Binder mutations against an ASCH domain-containing protein

The target is an ASCH domain-containing protein from Methylobacteriaceae.

Target sequence: MAGKDLYGVQAFILDRLGKLIQGRFWTCKNADEARKLAEGRVNGGYATGAAAFYRTGAGEFDEGEAVTIATYGQVPAGIVDALPF

Starting binder sequence: SEEDMKLQEEIGDRLDVEEYYKKHGPQSEKEMVELIKKTAKKYGITVTKVEPDPKRPNYVAIYVQAGNNELLLIFDKKTGRVLAVMRLEALFQ

Predicted starting complex, target first:
Amino acid sequence: MAGKDLYGVQAFILDRLGKLIQGRFWTCKNADEARKLAEGRVNGGYATGAAAFYRTGAGEFDEGEAVTIATYGQVPAGIVDALPF
Amino acid sequence: SEEDMKLQEEIGDRLDVEEYYKKHGPQSEKEMVELIKKTAKKYGITVTKVEPDPKRPNYVAIYVQAGNNELLLIFDKKTGRVLAVMRLEALFQ
């Protein structure tokens, strides 16, 4: 019945042609952790961009709406469409 | 804690075997899993379960214990790349 909120970070990197593509995804415990992780990947030089987000109901087959918490660096337009989960 | 968050952040970097694939060519799923287990042991990480990704046949799910953290990593079988690092507690309710 109850879905579980999912907090996460999607990193974005450049491919060999300079195109912004999806990098690695992480789950997080809460919004603060997601913001810190996303910022850290960009500030540490591991990613060109990152988005911290949450998604309601991710624990069910009913895909909840993803809500962007924060973005860092370069992220694609339509960030919601770029999330893997 | 900050230490647990940093470990989760870095565990994908530590267990990613894509550079090995680039140097040695494609690996079978069995060879990839054994390489990941060897790499995990180097970092004190225990692989606890390996199973196919039920929705995506090109991926394999590898469950690990790293300190107090139970994580699920999704690997691309063709490249050895870690695509996701997920907490098991976030996946089961």
């Amino acid at each position: 019945m109850a879905g579980k909120d999912l907090y996460g970070v999607q990193a974005f990197i450049l491919d060999r042609l300079g195109k912004l593509i999806q990098g690695r995804f992480w789950t997080c415990k809460n919004a603060d952790e997601a913001r810190k992780l996303a910022e850290g990947r960009v500030n540490g030089g591991y990613a060109t961009g990152a988005a911290a987000f949450y998604r309601t109901g991710a624990g069910e087959f009913d895909e909840g709406e993803a809500v962007t918490i924060a973005t860092y660096g370069q992220v694609p337009a339509g960030i919601v469409d770029a999330l893997p989960f | 804690s900050e230490e647990d968050m940093k470990l989760q952040e870095e565990i994908g970097d530590r267990l990613d075997v894509e550079e090995y694939y680039k140097k040695h060519g494609p690996q079978s799923e069995k060879e990839m899993v054994e390489l990941i287990k060897k790499t995990a042991k180097k970092y004190g990480i225990t692989v606890t379960k390996v199973e196919p990704d039920p929705k995506r046949p090109n991926y394999v799910a590898i469950y690990v214990q790293a300190g107090n953290n139970e994580l699920l990593l999704i690997f691309d079988k063709k490249t050895g790349r870690v695509l996701a690092v997920m907490r098991l507690e976030a996946l089961f309710q």

All structures and binding outcomes here are computed predictions, not measurements.

1. Q: Binder loop residues Glu89 and Ala90 only graze the target, the first at Lys29 and the second at Lys4 and Leu6. What do E89Q and A90N do? A: Predicted binding is about the same, and the starting design remains the baseline. Neither new residue holds a contact, and the binder shifts, losing two hydrogen bonds to target Thr27. The original side chains probably contribute little.

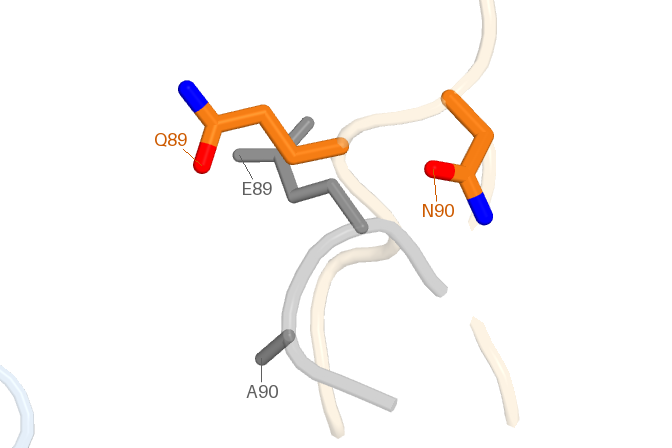
E89Q and A90N, with the old binder overlaid on the new pose; old side chains are gray, new ones orange, and target residues, when near enough to draw, blue. Only one of the repeated predictions is pictured each time, with dashes for its possible hydrogen bonds; the text follows the consensus of the predictions, so the two can differ.

2. Q: Gly12, in the binder's first helix, brushes target Arg24, while Glu89 skims target Lys29. How does the G12E, E89L mutant fare? A: It shows a large predicted loss. No reliable pose emerges, so contacts cannot explain it. There may be little room at position 12, but neither mutation is tested alone.

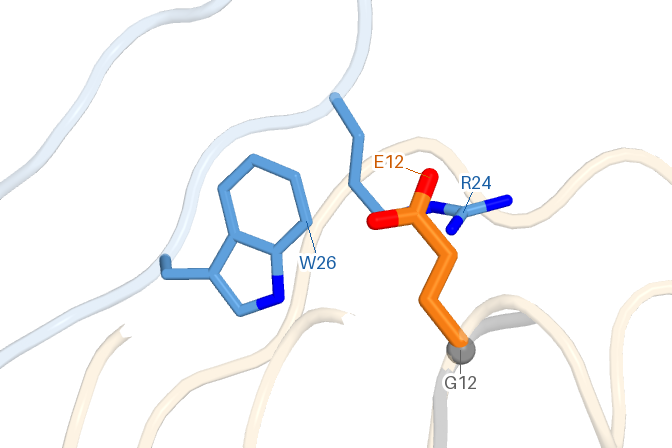
G12E, overlaid on the earlier pose, with target Arg24 and Trp26.

3. Q: What happens when A90L enlarges the binder loop residue that lightly touches target Lys4 and Leu6? A: Predicted binding is stronger, and this mutant becomes the baseline. Leu90 rests against target Thr27, Cys28 and Lys29. Its longer nonpolar side chain likely covers surface that alanine cannot reach.

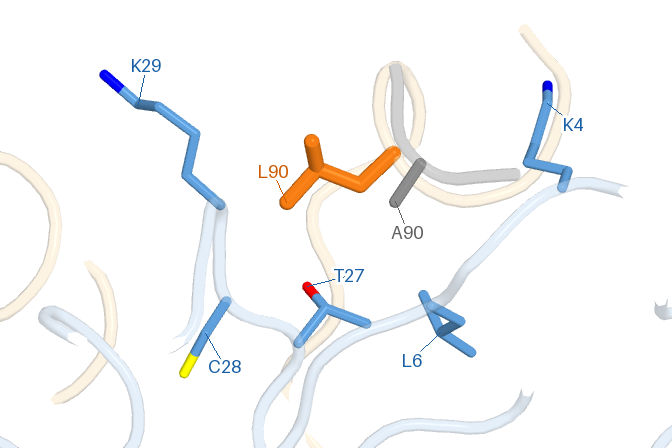
A90L with target Lys4, Leu6, Thr27, Cys28 and Lys29.

4. Q: In the binder's loops, Lys55 has no lasting target contact, while Val82 lies against target Arg24 and makes a backbone hydrogen bond to it. What follows from K55L with V82M? A: Predicted binding is much weaker. The binder cannot be placed with confidence. Position 82 is the likelier cause because it sits at the interface, though K55L may contribute.

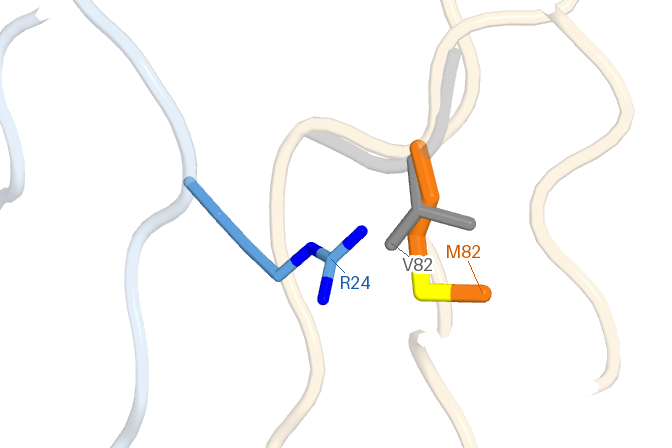
V82M, overlaid on the earlier pose, with target Arg24.

5. Q: In the binder's first helix, Gly12 grazes target Arg24 and Asp13 forms a salt bridge with it. What do G12A and D13P do together? A: The result is a large predicted loss. Ala12 packs against Arg24, but Pro13 hardly reaches it. Binder Val82 also loses its packing there, and Glu9 its salt bridge to target Arg41. Proline removes a useful charge and may distort the helix, although the alanine could share the blame.

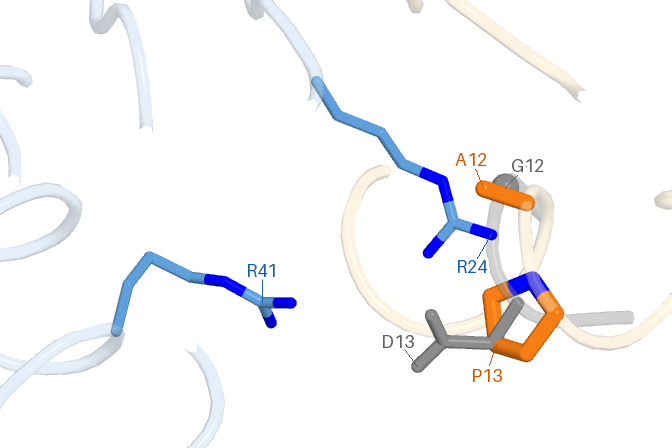
G12A and D13P with target Arg24 and Arg41.

6. Q: Binder Val82 meets target Arg24 through both packing and a backbone hydrogen bond. What does V82F do alone? A: It makes predicted binding much weaker. Phe82 keeps the packing but loses the hydrogen bond, and binder Gln8 lets go of target Trp26 and Thr27. The site probably suits compact valine better than a larger side chain.

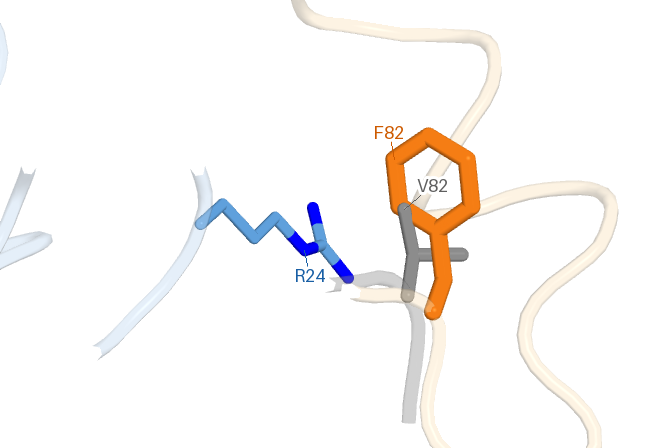
V82F with target Arg24.

7. Q: Phe92, in the binder's terminal loop, makes no consistent target contact. What is the effect of F92L? A: Predicted binding is essentially unchanged, so the baseline keeps Phe92. Leu92 only brushes target Lys4, which suggests that this position is peripheral.

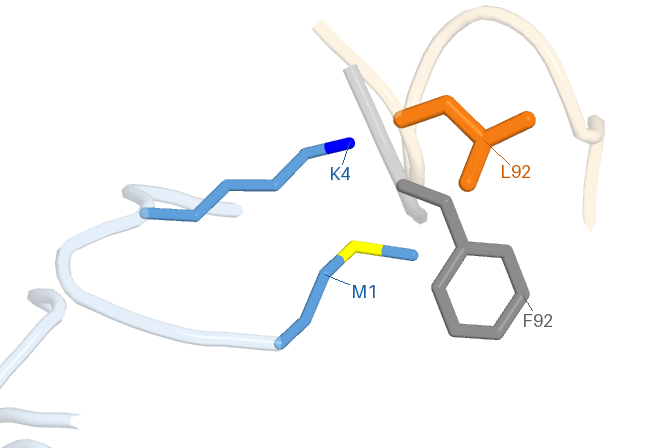
F92L with target Met1 and Lys4.

8. Q: Gln8, in the binder's first helix, lies against target Trp26 and hydrogen-bonds to the Thr27 backbone; Glu19, in the second helix, holds no target contact. What comes of Q8H with E19D? A: There is a predicted gain, and both mutations join the baseline. His8 keeps glutamine's contacts and adds a backbone hydrogen bond with Trp26, while binder Arg87 gains packing on target Lys29. The extra bond is a plausible reason, but Q8H is not tested apart from E19D, whose aspartate remains out of contact.

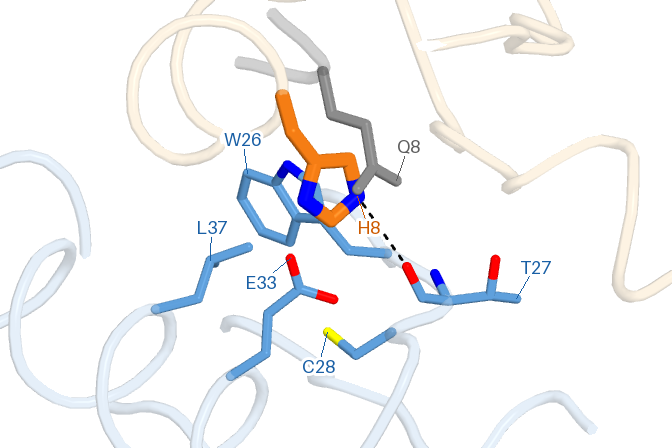
Q8H with target Trp26, Thr27, Cys28, Glu33 and Leu37.

9. Q: Glu9, in the binder's first helix, has a backbone hydrogen bond with target Trp26, packs against Leu37 and Arg41, and forms a salt bridge with the latter. Binder Val82 sits on target Arg24. How do E9D and V82L fare? A: Predicted binding is far weaker. Asp9 retains only the salt bridge, while Leu82 keeps valine's contacts. Binder His8 loses its hydrogen bonds to the target, and Asp13 its bridge to Arg24. The shorter aspartate may pull the helix out of place, or the larger leucine may crowd its site.

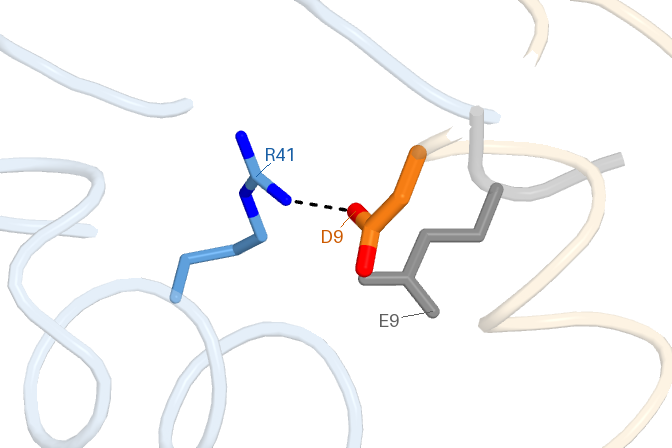
E9D with target Arg41, the old binder overlaid on the new pose.

10. Q: Binder His8 hydrogen-bonds with target Trp26 and Thr27, and Gly12, a helical turn away, skims target Arg24. What do H8L and G12L do? A: They bring a large predicted loss. Leu8 makes no lasting contact, and Leu12 presses on Arg24 and Trp26. The binder shifts, losing the salt bridge from its Asp13 to target Arg41 and the hydrogen bond from its Val82 to Arg24. Lost polar bonds at position 8 and added bulk at 12 could both matter.

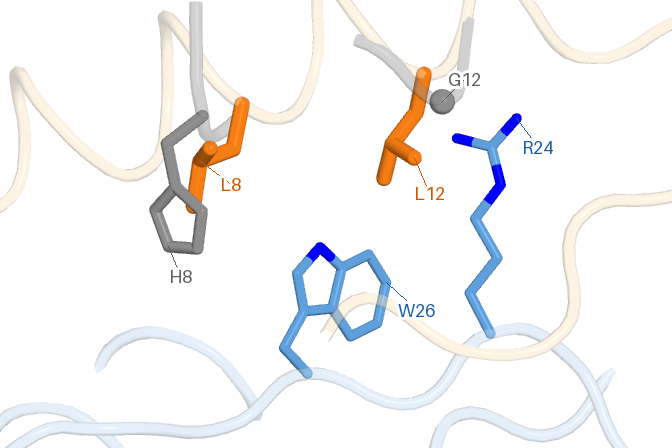
H8L and G12L with target Arg24 and Trp26, the old binder overlaid on the new pose.

11. Q: Binder Leu90 rests on target Thr27 and Cys28. What happens when L90E puts a charge there? A: Predicted binding becomes much weaker. Glu90 finds no stable partner, and the binder adopts a different pose. A carboxylate is costly to shield from water, so this patch likely prefers a nonpolar side chain.

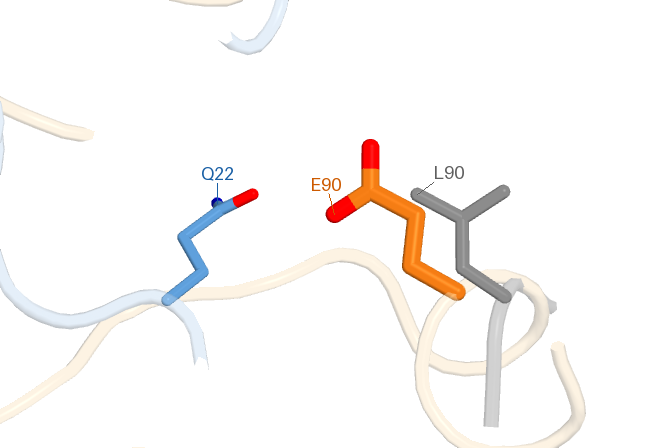
L90E with target Gln22, the old binder overlaid on the new pose.

12. Q: Binder Glu9 contacts target Trp26, Leu37 and Arg41. Val85, in the binder's fourth strand, pairs backbone to backbone with target Phe25 and Thr27 and leans on Trp26. What do E9W and V85M do? A: The outcome is a predicted loss. Trp9 reaches target Glu33, Lys36 and Leu37 but gives up the Arg41 salt bridge. Met85 keeps the strand pairing and also touches target Arg24, while binder His8 loses its hydrogen bonds to the target. The added bulk may disturb neighboring contacts.

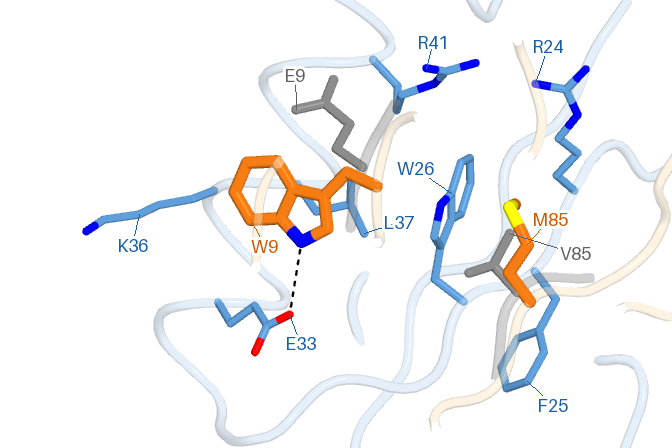
E9W and V85M with target Arg24, Phe25, Trp26, Glu33, Lys36, Leu37 and Arg41.

13. Q: Binder Val85 pairs with the target strand around Trp26, and the binder's last residue, Gln93, grazes target Lys4. How does V85W with Q93E compare? A: The predicted loss is large. With no dependable pose, there are no contacts to interpret. Tryptophan may be too big to let the strands pair, though an effect of Q93E cannot be excluded.

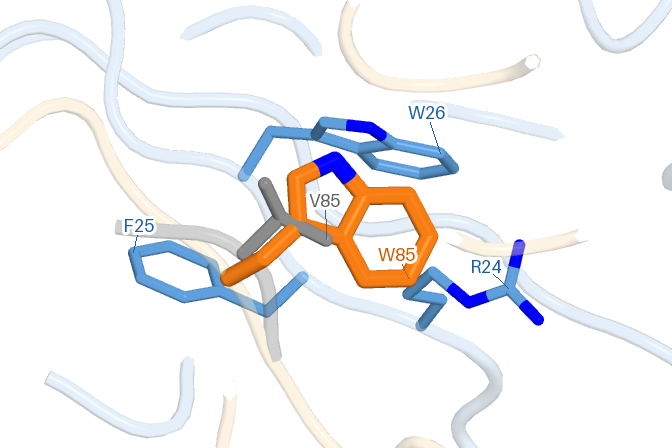
V85W, overlaid on the earlier pose, with target Arg24, Phe25 and Trp26.

14. Q: Binder Asp13 forms salt bridges with target Arg24 and Arg41, and Leu90 covers target Thr27 and Cys28. What follows from D13L with L90F? A: Predicted binding is weaker. In a different pose, Phe90 lies against target Thr27, Cys28 and Lys29, while Leu13 holds no contact. Since position 90 still packs, the missing salt bridges seem the likelier cause, but the mutations are not separated.

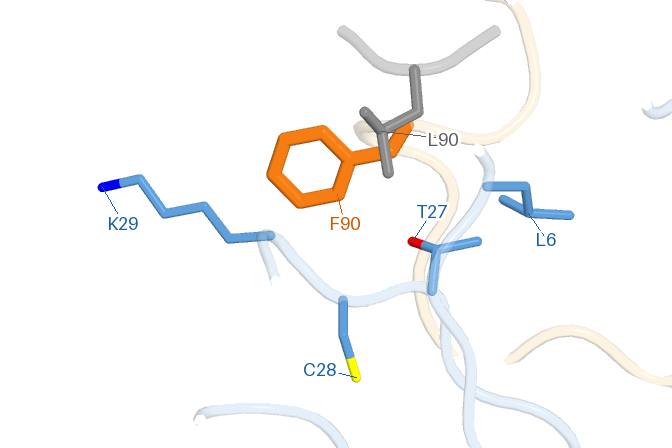
L90F with target Leu6, Thr27, Cys28 and Lys29.

15. Q: Binder Glu9 contacts target Trp26, Leu37 and Arg41. Arg87, in the binder's fourth strand, has a backbone hydrogen bond to target Thr27 and a salt bridge with Glu33, and lies against Cys28 and the like-charged Lys29. What do E9I and R87A do? A: They give a predicted gain, and both enter the baseline. Ile9 packs against Trp26, and Ala87 keeps only the backbone bond. Binder His8 loses its contacts with Trp26 and Thr27, but binder Met5, Arg56 and Met86 gain contacts with target Leu37, Pro84 and Phe25, respectively. Nonpolar packing and relief of repulsion near Lys29 may outweigh the lost salt bridges, though neither mutation can be credited alone.

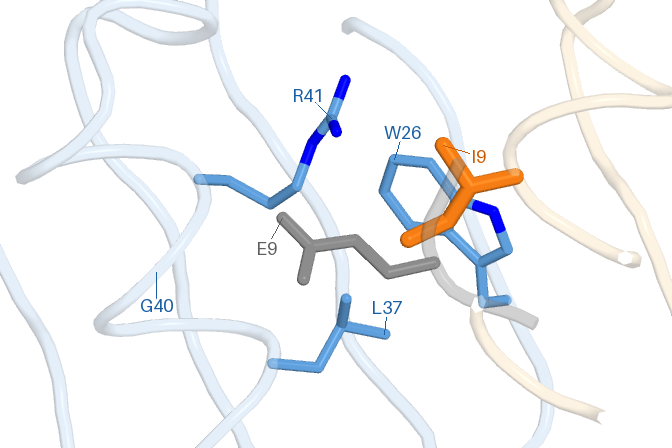
E9I with target Trp26, Leu37, Gly40 and Arg41.

16. Q: Binder Ile9 leans on target Trp26, and Leu90 on target Thr27, Cys28 and Lys29. What is the effect of I9D with L90S? A: Predicted binding is far weaker. Asp9 forms salt bridges with target Arg24 and Arg41 and still touches Trp26, while Ser90 reaches only Thr27. Binder Val82 and Val85 lose backbone hydrogen bonds to Arg24 and Thr27, respectively. The new charge pairs apparently cannot make up for reduced nonpolar packing and frayed strand pairing.

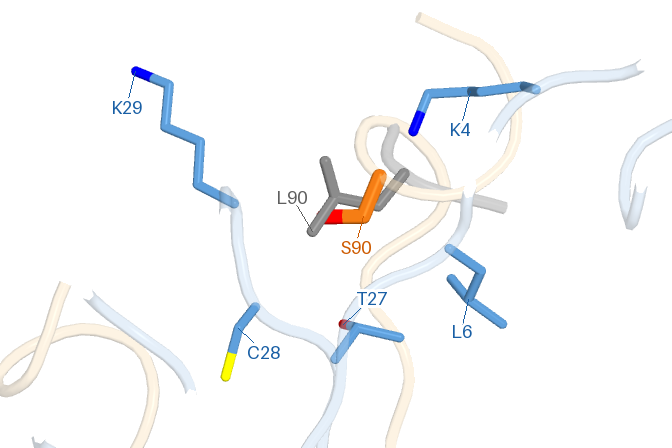
L90S with target Lys4, Leu6, Thr27, Cys28 and Lys29.

The best design overall is mutant 15, which carries Q8H, E9I, E19D, R87A and A90L. Its predicted binding is much stronger than that of the starting design.

Final binder sequence: SEEDMKLHIEIGDRLDVEDYYKKHGPQSEKEMVELIKKTAKKYGITVTKVEPDPKRPNYVAIYVQAGNNELLLIFDKKTGRVLAVMALELLFQ

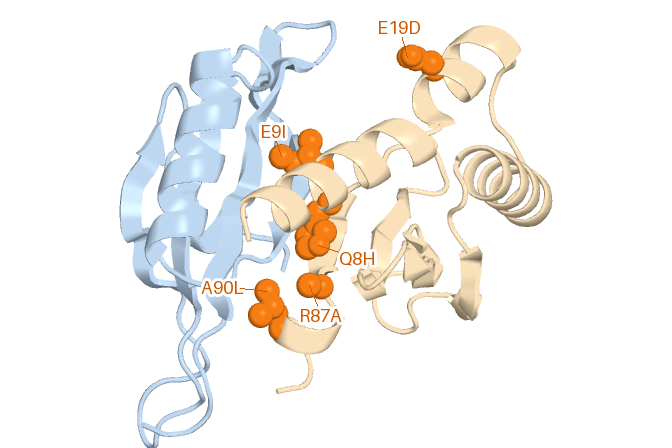
The final complex, with the target pale blue, the binder pale orange and side chains that differ from the start as orange spheres.

The predictions favor a binder whose fourth strand pairs with target Phe25 and Thr27 through the backbones of Leu83, Val85 and Ala87. Nonpolar side chains surround this pairing: binder Ile9 and Val85 on target Trp26, Ala84 and Met86 on target Phe25, and Met5 on target Cys28, Glu33 and Leu37. Leucine at binder position 90, covering target Thr27 to Lys29, is the one predicted gain traced to a single mutation. Acidic binder residues at 13 and 16 complement target Arg24.

The predictions also favor compact valine at binder position 82 and, on the evidence of paired mutations only, valine at 85, glycine at 12, a polar residue at 8 and a small neutral one at 87. They disfavor extra bulk at 12, 82 or 85, aspartate at 9, loss of the charge at 13, and replacing Leu90 with a charged or small polar residue.